The target was the iron-sulfur cluster assembly protein CyaY from Burkholderia cenocepacia.

Target sequence: MSDTEYLARAEAVLAAVERTVDVANDGDHDIDLERNGSVLTLTFENGSKIIVNLQPPMKEVWIAAKAGGFHYRFIDGEWRDTRTGTEFFSALTDYATQQAGLPITFSA

Starting antibody Fv, with heavy (HC) and light (LC) chains each numbered sequentially: VH: EVQLVQSGAEVKKPGASVKVSCKASGYDFAYYPTHWVRQAPGQGLEWIGGIVAVLDLTIYRRKFQGRVTMTADTSTSTVYMELSSLRSEDTAVYYCARAFGDYLDYWGQGTLVTVSS VL: DVQVTQSPSSLSASVGDRVTITCRSSQSPEDPNIKIVISWYLHKPGKAPQLLIYETSKRASGVPDRFSGSGSGTDFTLTISSLQPEDFATYYCMQLLRYRVTFGQGTKVEIK

In silico complex, binder last:
């Protein structure tokens, strides 16, 4: 995958996360969203955070959550955890739901 | 390239505190956990705790809870580990290490802390 | 708390021998969202620990082919296929989960 293709696909991940949080905040959620370049920070009402950031040298997208640090690569049309194969948006859904205390579902 | 450089050896008396520094270079250290691991003479590797600066998160091994404090200075890319109420059994070499996911890929050179009366 | 048990605690071997070290995690394998992985480290006196194997079976950069890792579930193995003079050291397995680190007790590999 070229650097240009990586950046396009990885930026689409950040955009999808931002859109989901905006929609969730129109409902029952109060999630603070901050974008700083290639780093996206979600801060939940209990003060806990999730960081989603791009790692261009490895062509990865990373999640830092209370549950741990996780790395994703684009494989067969999806972003997959490099260790477990778990799909990115499914995993982020799990981590964010736990930290928010309310269900929130991320999708591409 | 990726490098962790620790502060020099320390000699302390029982009851004192020690603060060891670990300066990171070659990467954006705030996004990687930094762990502290020690080895006392004749003993194995022992985990003390870790810090994830970007999450404002510290995790300490229960044994050290109440005696250890880990901090980060993002302006200098430096992590600190302070251990208080030192005892002779705290004599050890202290290492900082960067975590990458579920393993420790880069280690500092070690800092000998000697606690003697 | 997770415990990681390593065996043997020490062994004596000659250059050219095949050496096998085992590692067992006390973590329950029943959680479908937590896959157990182990990393392996070499440690010599006066030097920092060195990563040998990560994610159970992947060799770190610059680590010779004679080192291999394997395992699944809760049981893991480090194998040195033909021991070299520089391989006399203490070896540790390690599990990192939810930002917590657990080392095995270590295996000292000594020259016979």
């Amino acid at each position: 995958m070229s650097d240009t293709e990586y950046l396009a696909r990885a930026e689409a991940v950040l955009a999808a996360v931002e859109r989901t949080v905006d929609v969730a905040n129109d409902g029952d959620h109060d999630i603070d969203l901050e974008r700083n370049g290639s780093v996206l920070t979600l801060t939940f009402e209990n003060g806990s955070k999730i960081i989603v950031n791009l790692q261009p040298p490895m062509k990865e997208v990373w999640i830092a959550a209370k549950a741990g640090g996780f790395h994703y690569r684009f494989i067969d049309g999806e972003w997959r955890d490099t260790r477990t194969g778990t799909e990115f948006f499914s995993a982020l859904t799990d981590y964010a739901t736990q930290q928010a205390g309310l269900p929130i579902t991320f999708s591409a | 390239e990726v490098q962790l450089v620790q502060s020099g050896a320390e000699v302390k008396k029982p009851g004192a505190s020690v603060k060891v520094s670990c300066k990171a270079s070659g990467y954006d250290f705030a996004y990687y956990p930094t762990h502290w691991v020690r080895q006392a003479p004749g003993q194995g590797l022992e985990w003390i705790g870790g810090i994830v600066a970007v999450l404002d998160l510290t995790i300490y091994r229960r044994k050290f809870q109440g005696r250890v404090t880990m901090t980060a200075d993002t302006s200098t890319s430096t992590v600190y580990m302070e251990l208080s109420s030192l005892r002779s059994e705290d004599t050890a070499v202290y290492y900082c290490a960067r975590a990458f996911g579920d393993y420790l890929d880069y280690w500092g050179q070690g800092t000998l802390v000697t606690v003697s009366s | 708390d997770v415990q990681v048990t390593q065996s043997p605690s020490s062994l004596s071997a000659s250059v050219g021998d095949r050496v096998t070290i085992t590692c067992r995690s006390s973590q329950s394998p029943e959680d479908p969202n937590i896959k157990i992985v182990i990393s392996w480290y070499l440690h010599k006196p006066g030097k920092a620990p060195q990563l040998l194997i990560y994610e159970t079976s992947k060799r770190a950069s610059g680590v010779p082919d004679r080192f291999s890792g394997s395992g699944s579930g809760t049981d893991f193995t480090l194998t040195i296929s033909s021991l070299q003079p520089e391989d006399f050291a203490t070896y540790y397995c390690m599990q990192l989960l939810r930002y917590r680190v657990t080392f095995g007790q270590g295996t000292k590999v000594e020259i016979k």

All structures and effects described here were predicted by a model, and none was measured.

## Step 1

The combination of HC V54W, F100Q and D102Y with LC E55S ranked worse than the starting design, the first parent. No reliable pose emerged. The original HC side chains had met target Ile51 (HC Val54), Trp62 and His71 (HC Phe100) and Arg83 (HC Asp102, by a salt bridge), so several anchors may have been disturbed together.

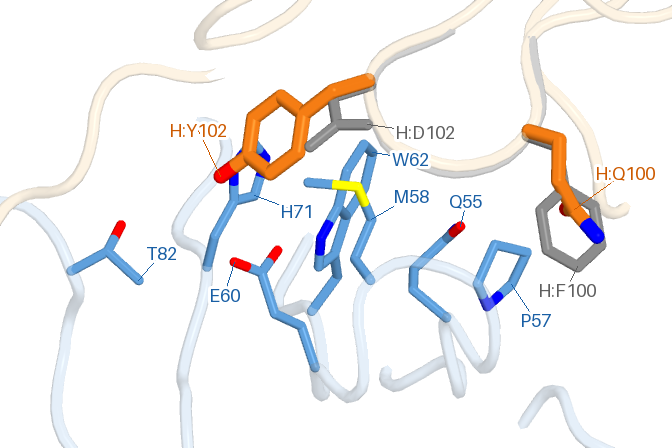
HC D102Y and F100Q near target Trp62 and His71, with the parent overlaid on the new pose, old side chains gray, new ones orange and target residues blue. In every panel, a dashed line is a polar contact in that particular model; the text counts only contacts that most of the models share.

## Step 2

With HC Y31F, Y32M and D56Q and LC R98V, predicted affinity was lower. In the parent, HC Tyr31 lay against target Val39 and Ile51, HC Tyr32 against target Trp62, and HC Asp56 paired with target Lys49. Removing that charge pair may have contributed, but the variant's placement was too uncertain to tell.

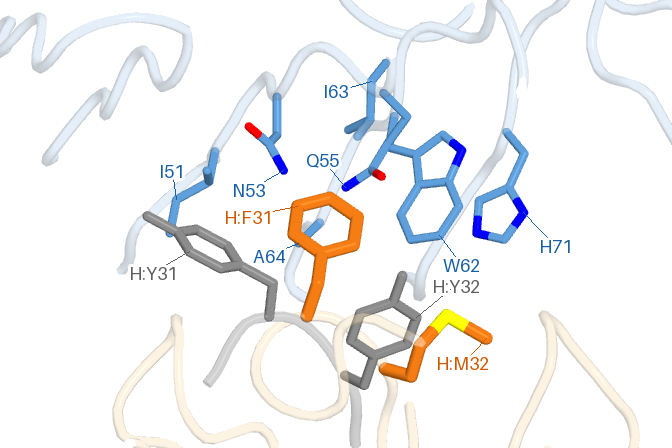
HC Y31F and Y32M with target Ile51, Asn53 and Trp62.

## Step 3

A variant carrying HC V54F and L55D and LC K58F and Y99W underperformed in silico, and its contacts could not be assigned. HC Leu55 had covered target Lys49, Ile51 and Ala64, a largely nonpolar contact that would probably suit aspartate poorly. LC Tyr99, which had hydrogen-bonded to the target backbone at Ala65 and Gly68, was replaced too.

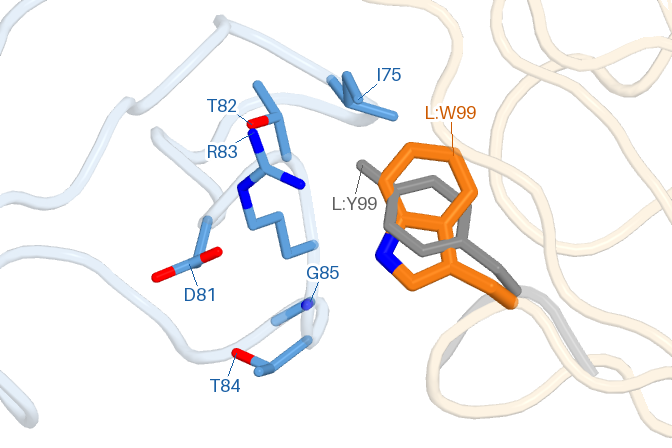
LC Y99W with target Asp81 to Gly85, the parent overlaid on the new pose.

## Step 4

Together, HC F100L and Y103F and LC K58N were expected to enhance affinity greatly, and this variant became the parent. HC Leu100 kept target Trp62 but not His71, while the other mutated positions had no stable target contact before or after. HC Leu57 reached target Lys66, and LC Ile34 and Lys35 engaged target Arg83, the latter through a hydrogen bond between backbones. HC Tyr31 left target Ile51, and HC Tyr32 left target Trp62. The benefit may therefore have been indirect.

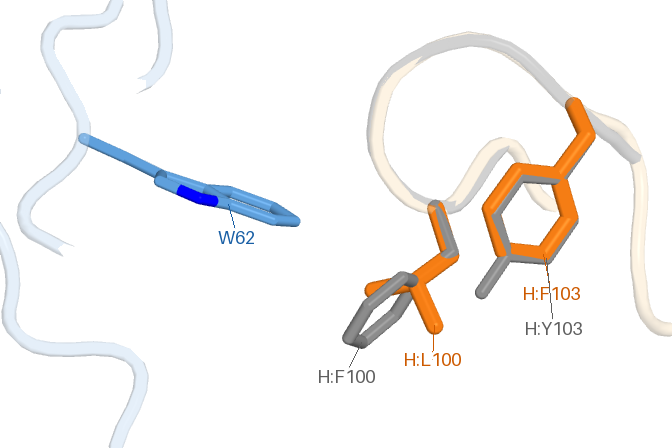
HC F100L and Y103F with target Trp62, the parent overlaid on the new pose.

## Step 5

Introducing HC Y31F and L100Y with LC P29L and K35I left predicted affinity about the same, and the parent was retained. HC Phe31 added target Ile51 and Asn53, while HC Tyr100 added target His71 and a hydrogen bond to Glu60. Losses may have offset these gains, including the HC Leu57 contact with target Lys66 and the LC Arg98 hydrogen bond to the target Ala67 backbone.

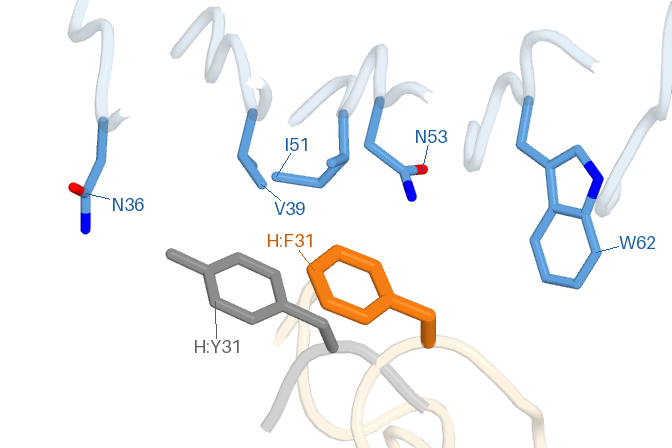
HC Y31F beside target Val39, Ile51 and Asn53.

## Step 6

The set HC Y31F and A99E with LC K35I and R98A ranked far worse. LC position 35 lost its backbone hydrogen bond to target Arg83, and LC Ala98 lacked the arginine's contacts with target Ala67 and Phe70. HC Glu99 found no steady partner, and neighbouring HC Leu100 left target Trp62, possibly because the new charge disturbed the loop.

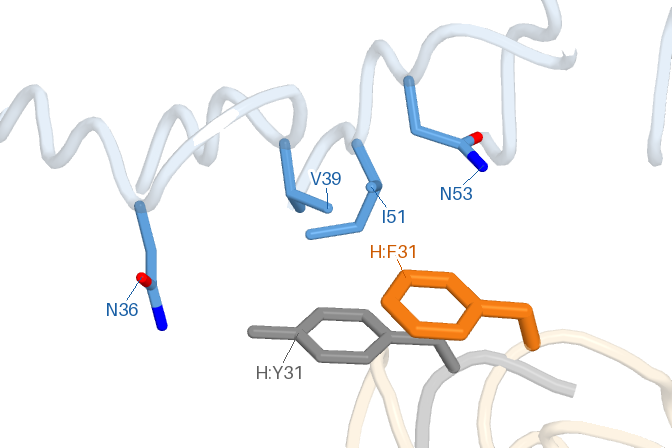
HC Y31F with target Asn36, Val39, Ile51 and Asn53.

## Step 7

After HC L100Y and LC N33L and R98A, predicted affinity was much lower. The model gave no dependable pose. Alanine removed the LC Arg98 side chain that had engaged target Ala67 and Phe70, although its effect could not be separated from the changes beside target Trp62 and Arg83.

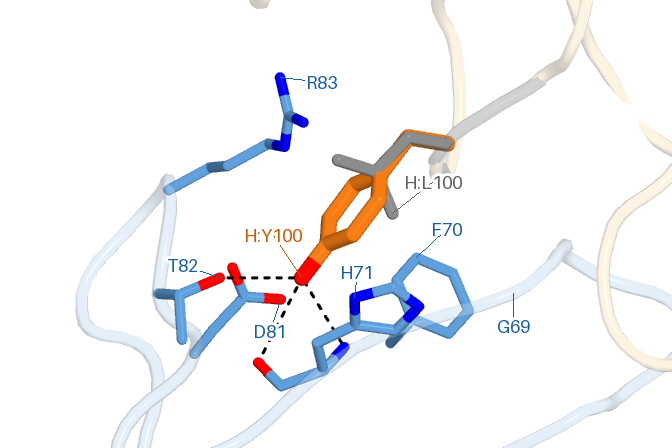
HC L100Y with target Phe70, His71 and Arg83, the parent overlaid on the new pose.

## Step 8

HC G101E, combined with LC K35A, V37W and R98I, was expected to reduce affinity sharply. HC Glu101 gained a salt bridge to target Arg83 and a hydrogen bond to the His71 backbone, but sat near the like-charged target Asp81. The pose shifted, and LC positions 35 and 98 lost their hydrogen bonds. These costs apparently outweighed the new charge pair.

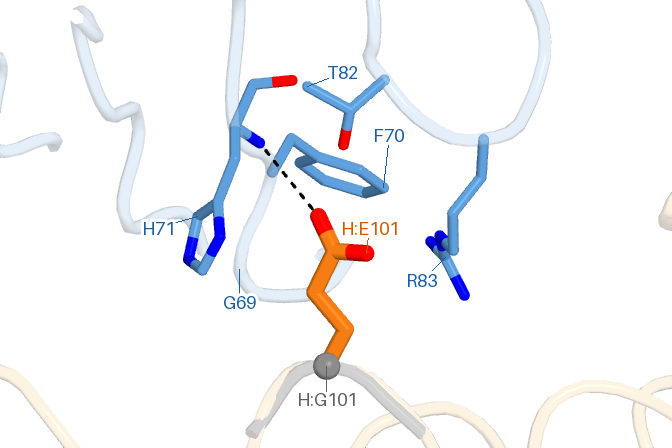
HC G101E with target His71 and Arg83, the parent overlaid on the new pose.

## Step 9

The variant with HC L100Y and LC P32G, N33L and K35I outperformed the parent in silico and replaced it. HC Tyr100 kept target Trp62, extended to Met58 and hydrogen-bonded to Gln55. LC Leu33 rested on target Arg83, which asparagine had only grazed, and LC Ile34 joined LC position 35 in bonding to that residue's backbone. Broader coverage plausibly compensated for the lost hydrogen bond between LC Arg98 and target Ala67.

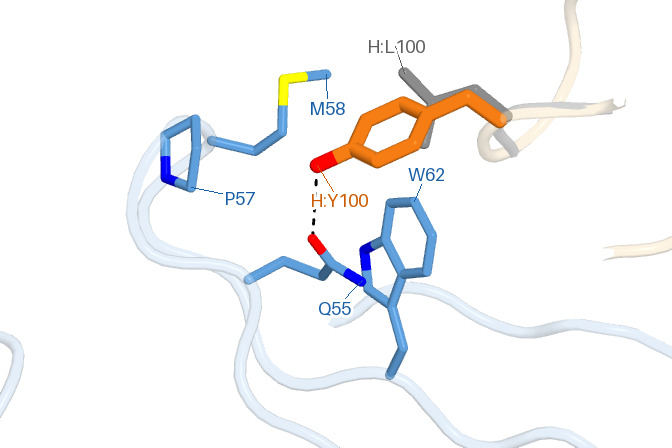
HC L100Y among target Gln55, Met58 and Trp62.

## Step 10

For HC D28N and Y31F with the reversion LC N58K, predicted affinity was lower. HC position 28 stayed off the interface, and HC Phe31 retained target Val39 and Ile51. The restored LC Lys58 approached target Arg73, suggesting repulsion. LC Glu55 also lost its salt bridge to target Arg83, and HC Tyr100 no longer lay against target Gln55 and Met58.

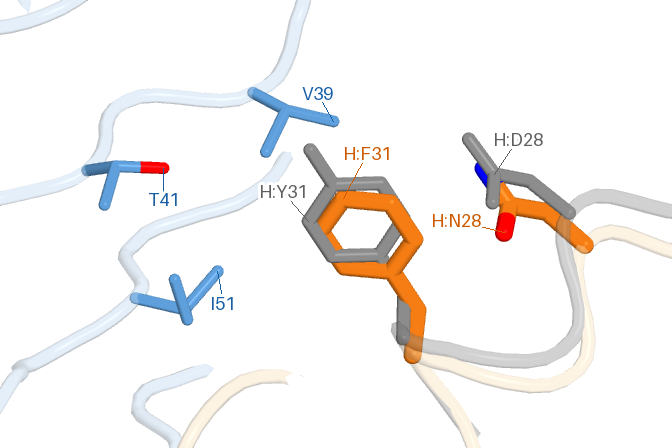
HC Y31F and D28N with target Val39, Thr41 and Ile51.

## Step 11

HC Y100F with LC G32A, L33N and I35K ranked about level with the parent and was not carried forward. HC Phe100 still covered target Gln55, Met58 and Trp62, suggesting that the tyrosine's hydrogen bond was dispensable. LC Lys35 kept the backbone bond to target Arg83, an interaction open to either side chain.

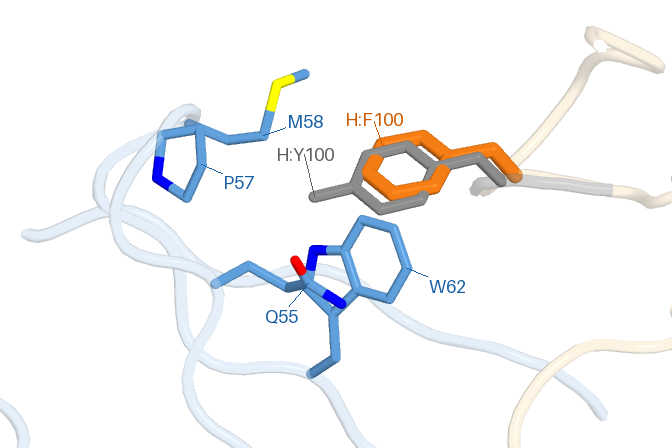
HC Y100F beside target Gln55, Met58 and Trp62.

## Step 12

Combining HC Y31F and F103Y with LC R98A was expected to reduce affinity. In a shifted pose, HC Phe31 traded target Ile51 for Asn53, and HC Tyr100 moved from target Gln55 and Met58 to Glu60 and His71. LC Ala98 only brushed target Lys66 to Gly68. HC position 103 still had no steady contact, leaving its role unexplained.

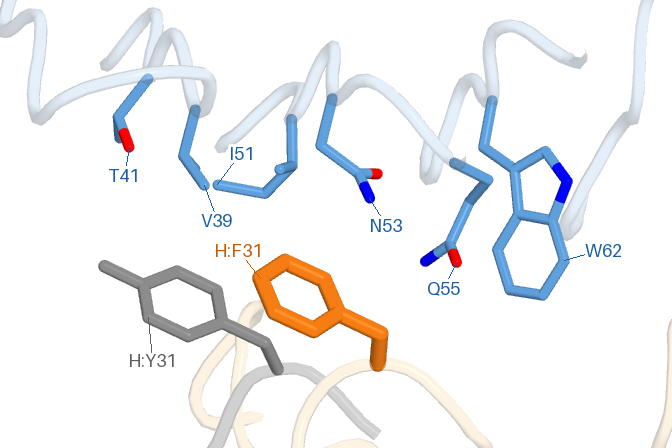
HC Y31F with target Val39, Ile51, Asn53 and Trp62.

## Step 13

The mutations HC Y31F and A99E and LC R98A underperformed markedly in silico. The pose again shifted, drawing HC Tyr100 off target Gln55 and Met58, and LC position 98 lost target Gly68. This variant differed from that of step 12 only at HC positions 99 and 103. As in step 6, HC Glu99 had no stable target partner, so an unfavorable charge within the antibody was a possible cause.

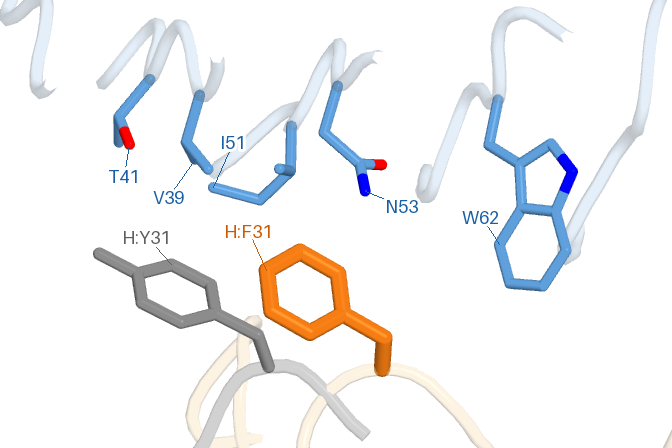
HC Y31F near target Val39, Thr41 and Asn53.

## Step 14

With HC Y100F and LC G32P, R98H and Y99W, predicted affinity was essentially unchanged, and the parent stayed. LC Trp99 hydrogen-bonded to the target backbone at Ala65 and Lys66 rather than Ala65 and Gly68, suggesting that another aromatic donor could serve. LC His98 met target Phe70, and HC Phe100 held target Met58 and Trp62.

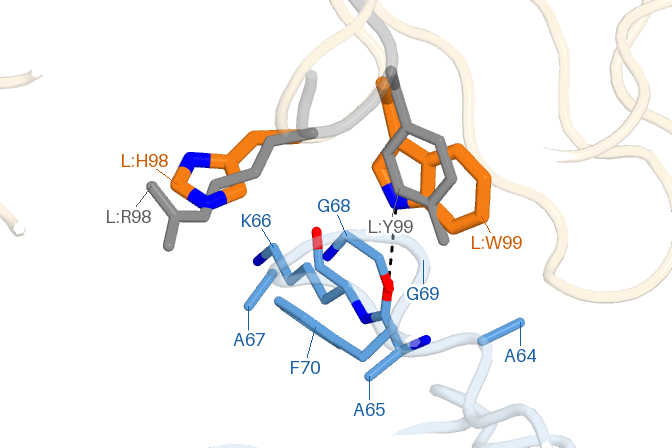
LC Y99W and R98H along target Ala64 to Phe70.

## Step 15

HC Y100N together with LC I34S, V37D and E55D ranked far worse. No trustworthy pose was obtained. The mutations removed the HC ring covering target Met58 and Trp62 and the nonpolar LC side chains against target Arg83 and Thr84, and shortened the LC acid paired with Arg83. Lost hydrophobic contact was a plausible cause.

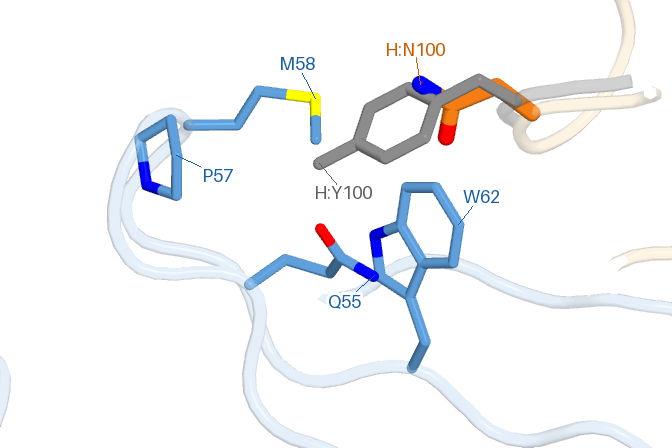
HC Y100N with target Gln55, Met58 and Trp62.

## Step 16

With HC F29I and Y31F and LC V37T and R98A, predicted affinity was slightly higher, and the mutations were kept. LC Thr37 preserved the contact with target Arg83. As the pose shifted, HC Phe31 traded target Ile51 for Asn53, HC Tyr32 regained target Trp62, and HC Tyr100 exchanged target Gln55 for Glu60 and His71. Step 12 had shown similar changes yet ranked worse, so these contacts did not explain the gain. HC Ile29, off the interface, may have acted indirectly.

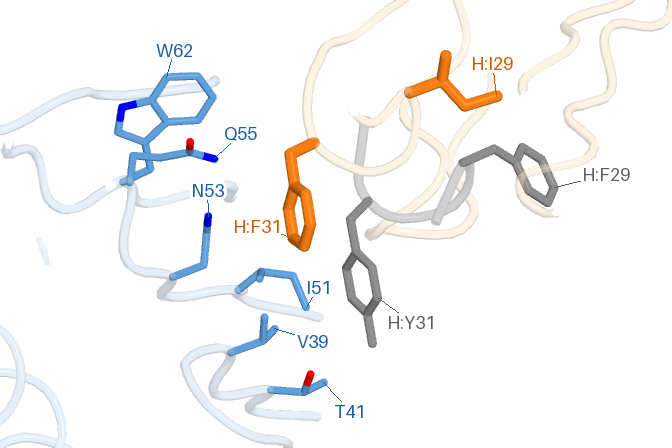
HC Y31F and F29I with target Val39, Asn53 and Trp62.

## Final design and target preferences

The step 16 variant was the best overall, ranking far better than the start with a confidently predicted interface. It carried HC F29I, Y31F, F100Y and Y103F and LC P32G, N33L, K35I, V37T, K58N and R98A.

Final sequence: VH: EVQLVQSGAEVKKPGASVKVSCKASGYDIAFYPTHWVRQAPGQGLEWIGGIVAVLDLTIYRRKFQGRVTMTADTSTSTVYMELSSLRSEDTAVYYCARAYGDFLDYWGQGTLVTVSS VL: DVQVTQSPSSLSASVGDRVTITCRSSQSPEDGLIIITISWYLHKPGKAPQLLIYETSNRASGVPDRFSGSGSGTDFTLTISSLQPEDFATYYCMQLLAYRVTFGQGTKVEIK

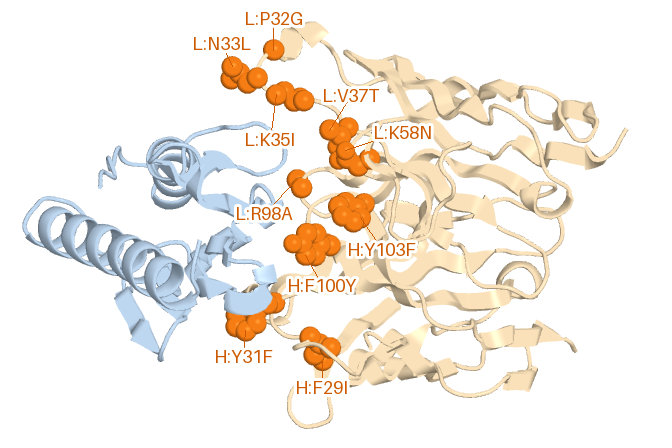
The final complex, with the target pale blue, the binder pale orange and side chains that differ from the start as orange spheres.

The predictions favored nonpolar coverage of the target's strands: aromatic rings at HC 31 and 32 against target Val39, Asn53 and Trp62, and aliphatic side chains at HC 54 and 55 against target Lys49, Ile51 and Ala64. At HC 100, leucine, phenylalanine and tyrosine each served against target Trp62 in well-ranked designs. Every parent retained the acids at HC 56 and 102, which in the final model paired with target Lys49 and Arg83.

On the LC, the predictions favored an aromatic hydrogen-bond donor at position 99 for the target backbone from Ala65 to Gly69, and close contact with target Arg83 and Thr84 from positions 35, 37 and 55, with compact valine or threonine at 37. Designs ranked lower when they carried new acids at HC 55, 99 or 101 or LC 37, amides at HC 100, or a restored lysine at LC 58 near target Arg73. Because mutations were always made in groups, these preferences remain inferences.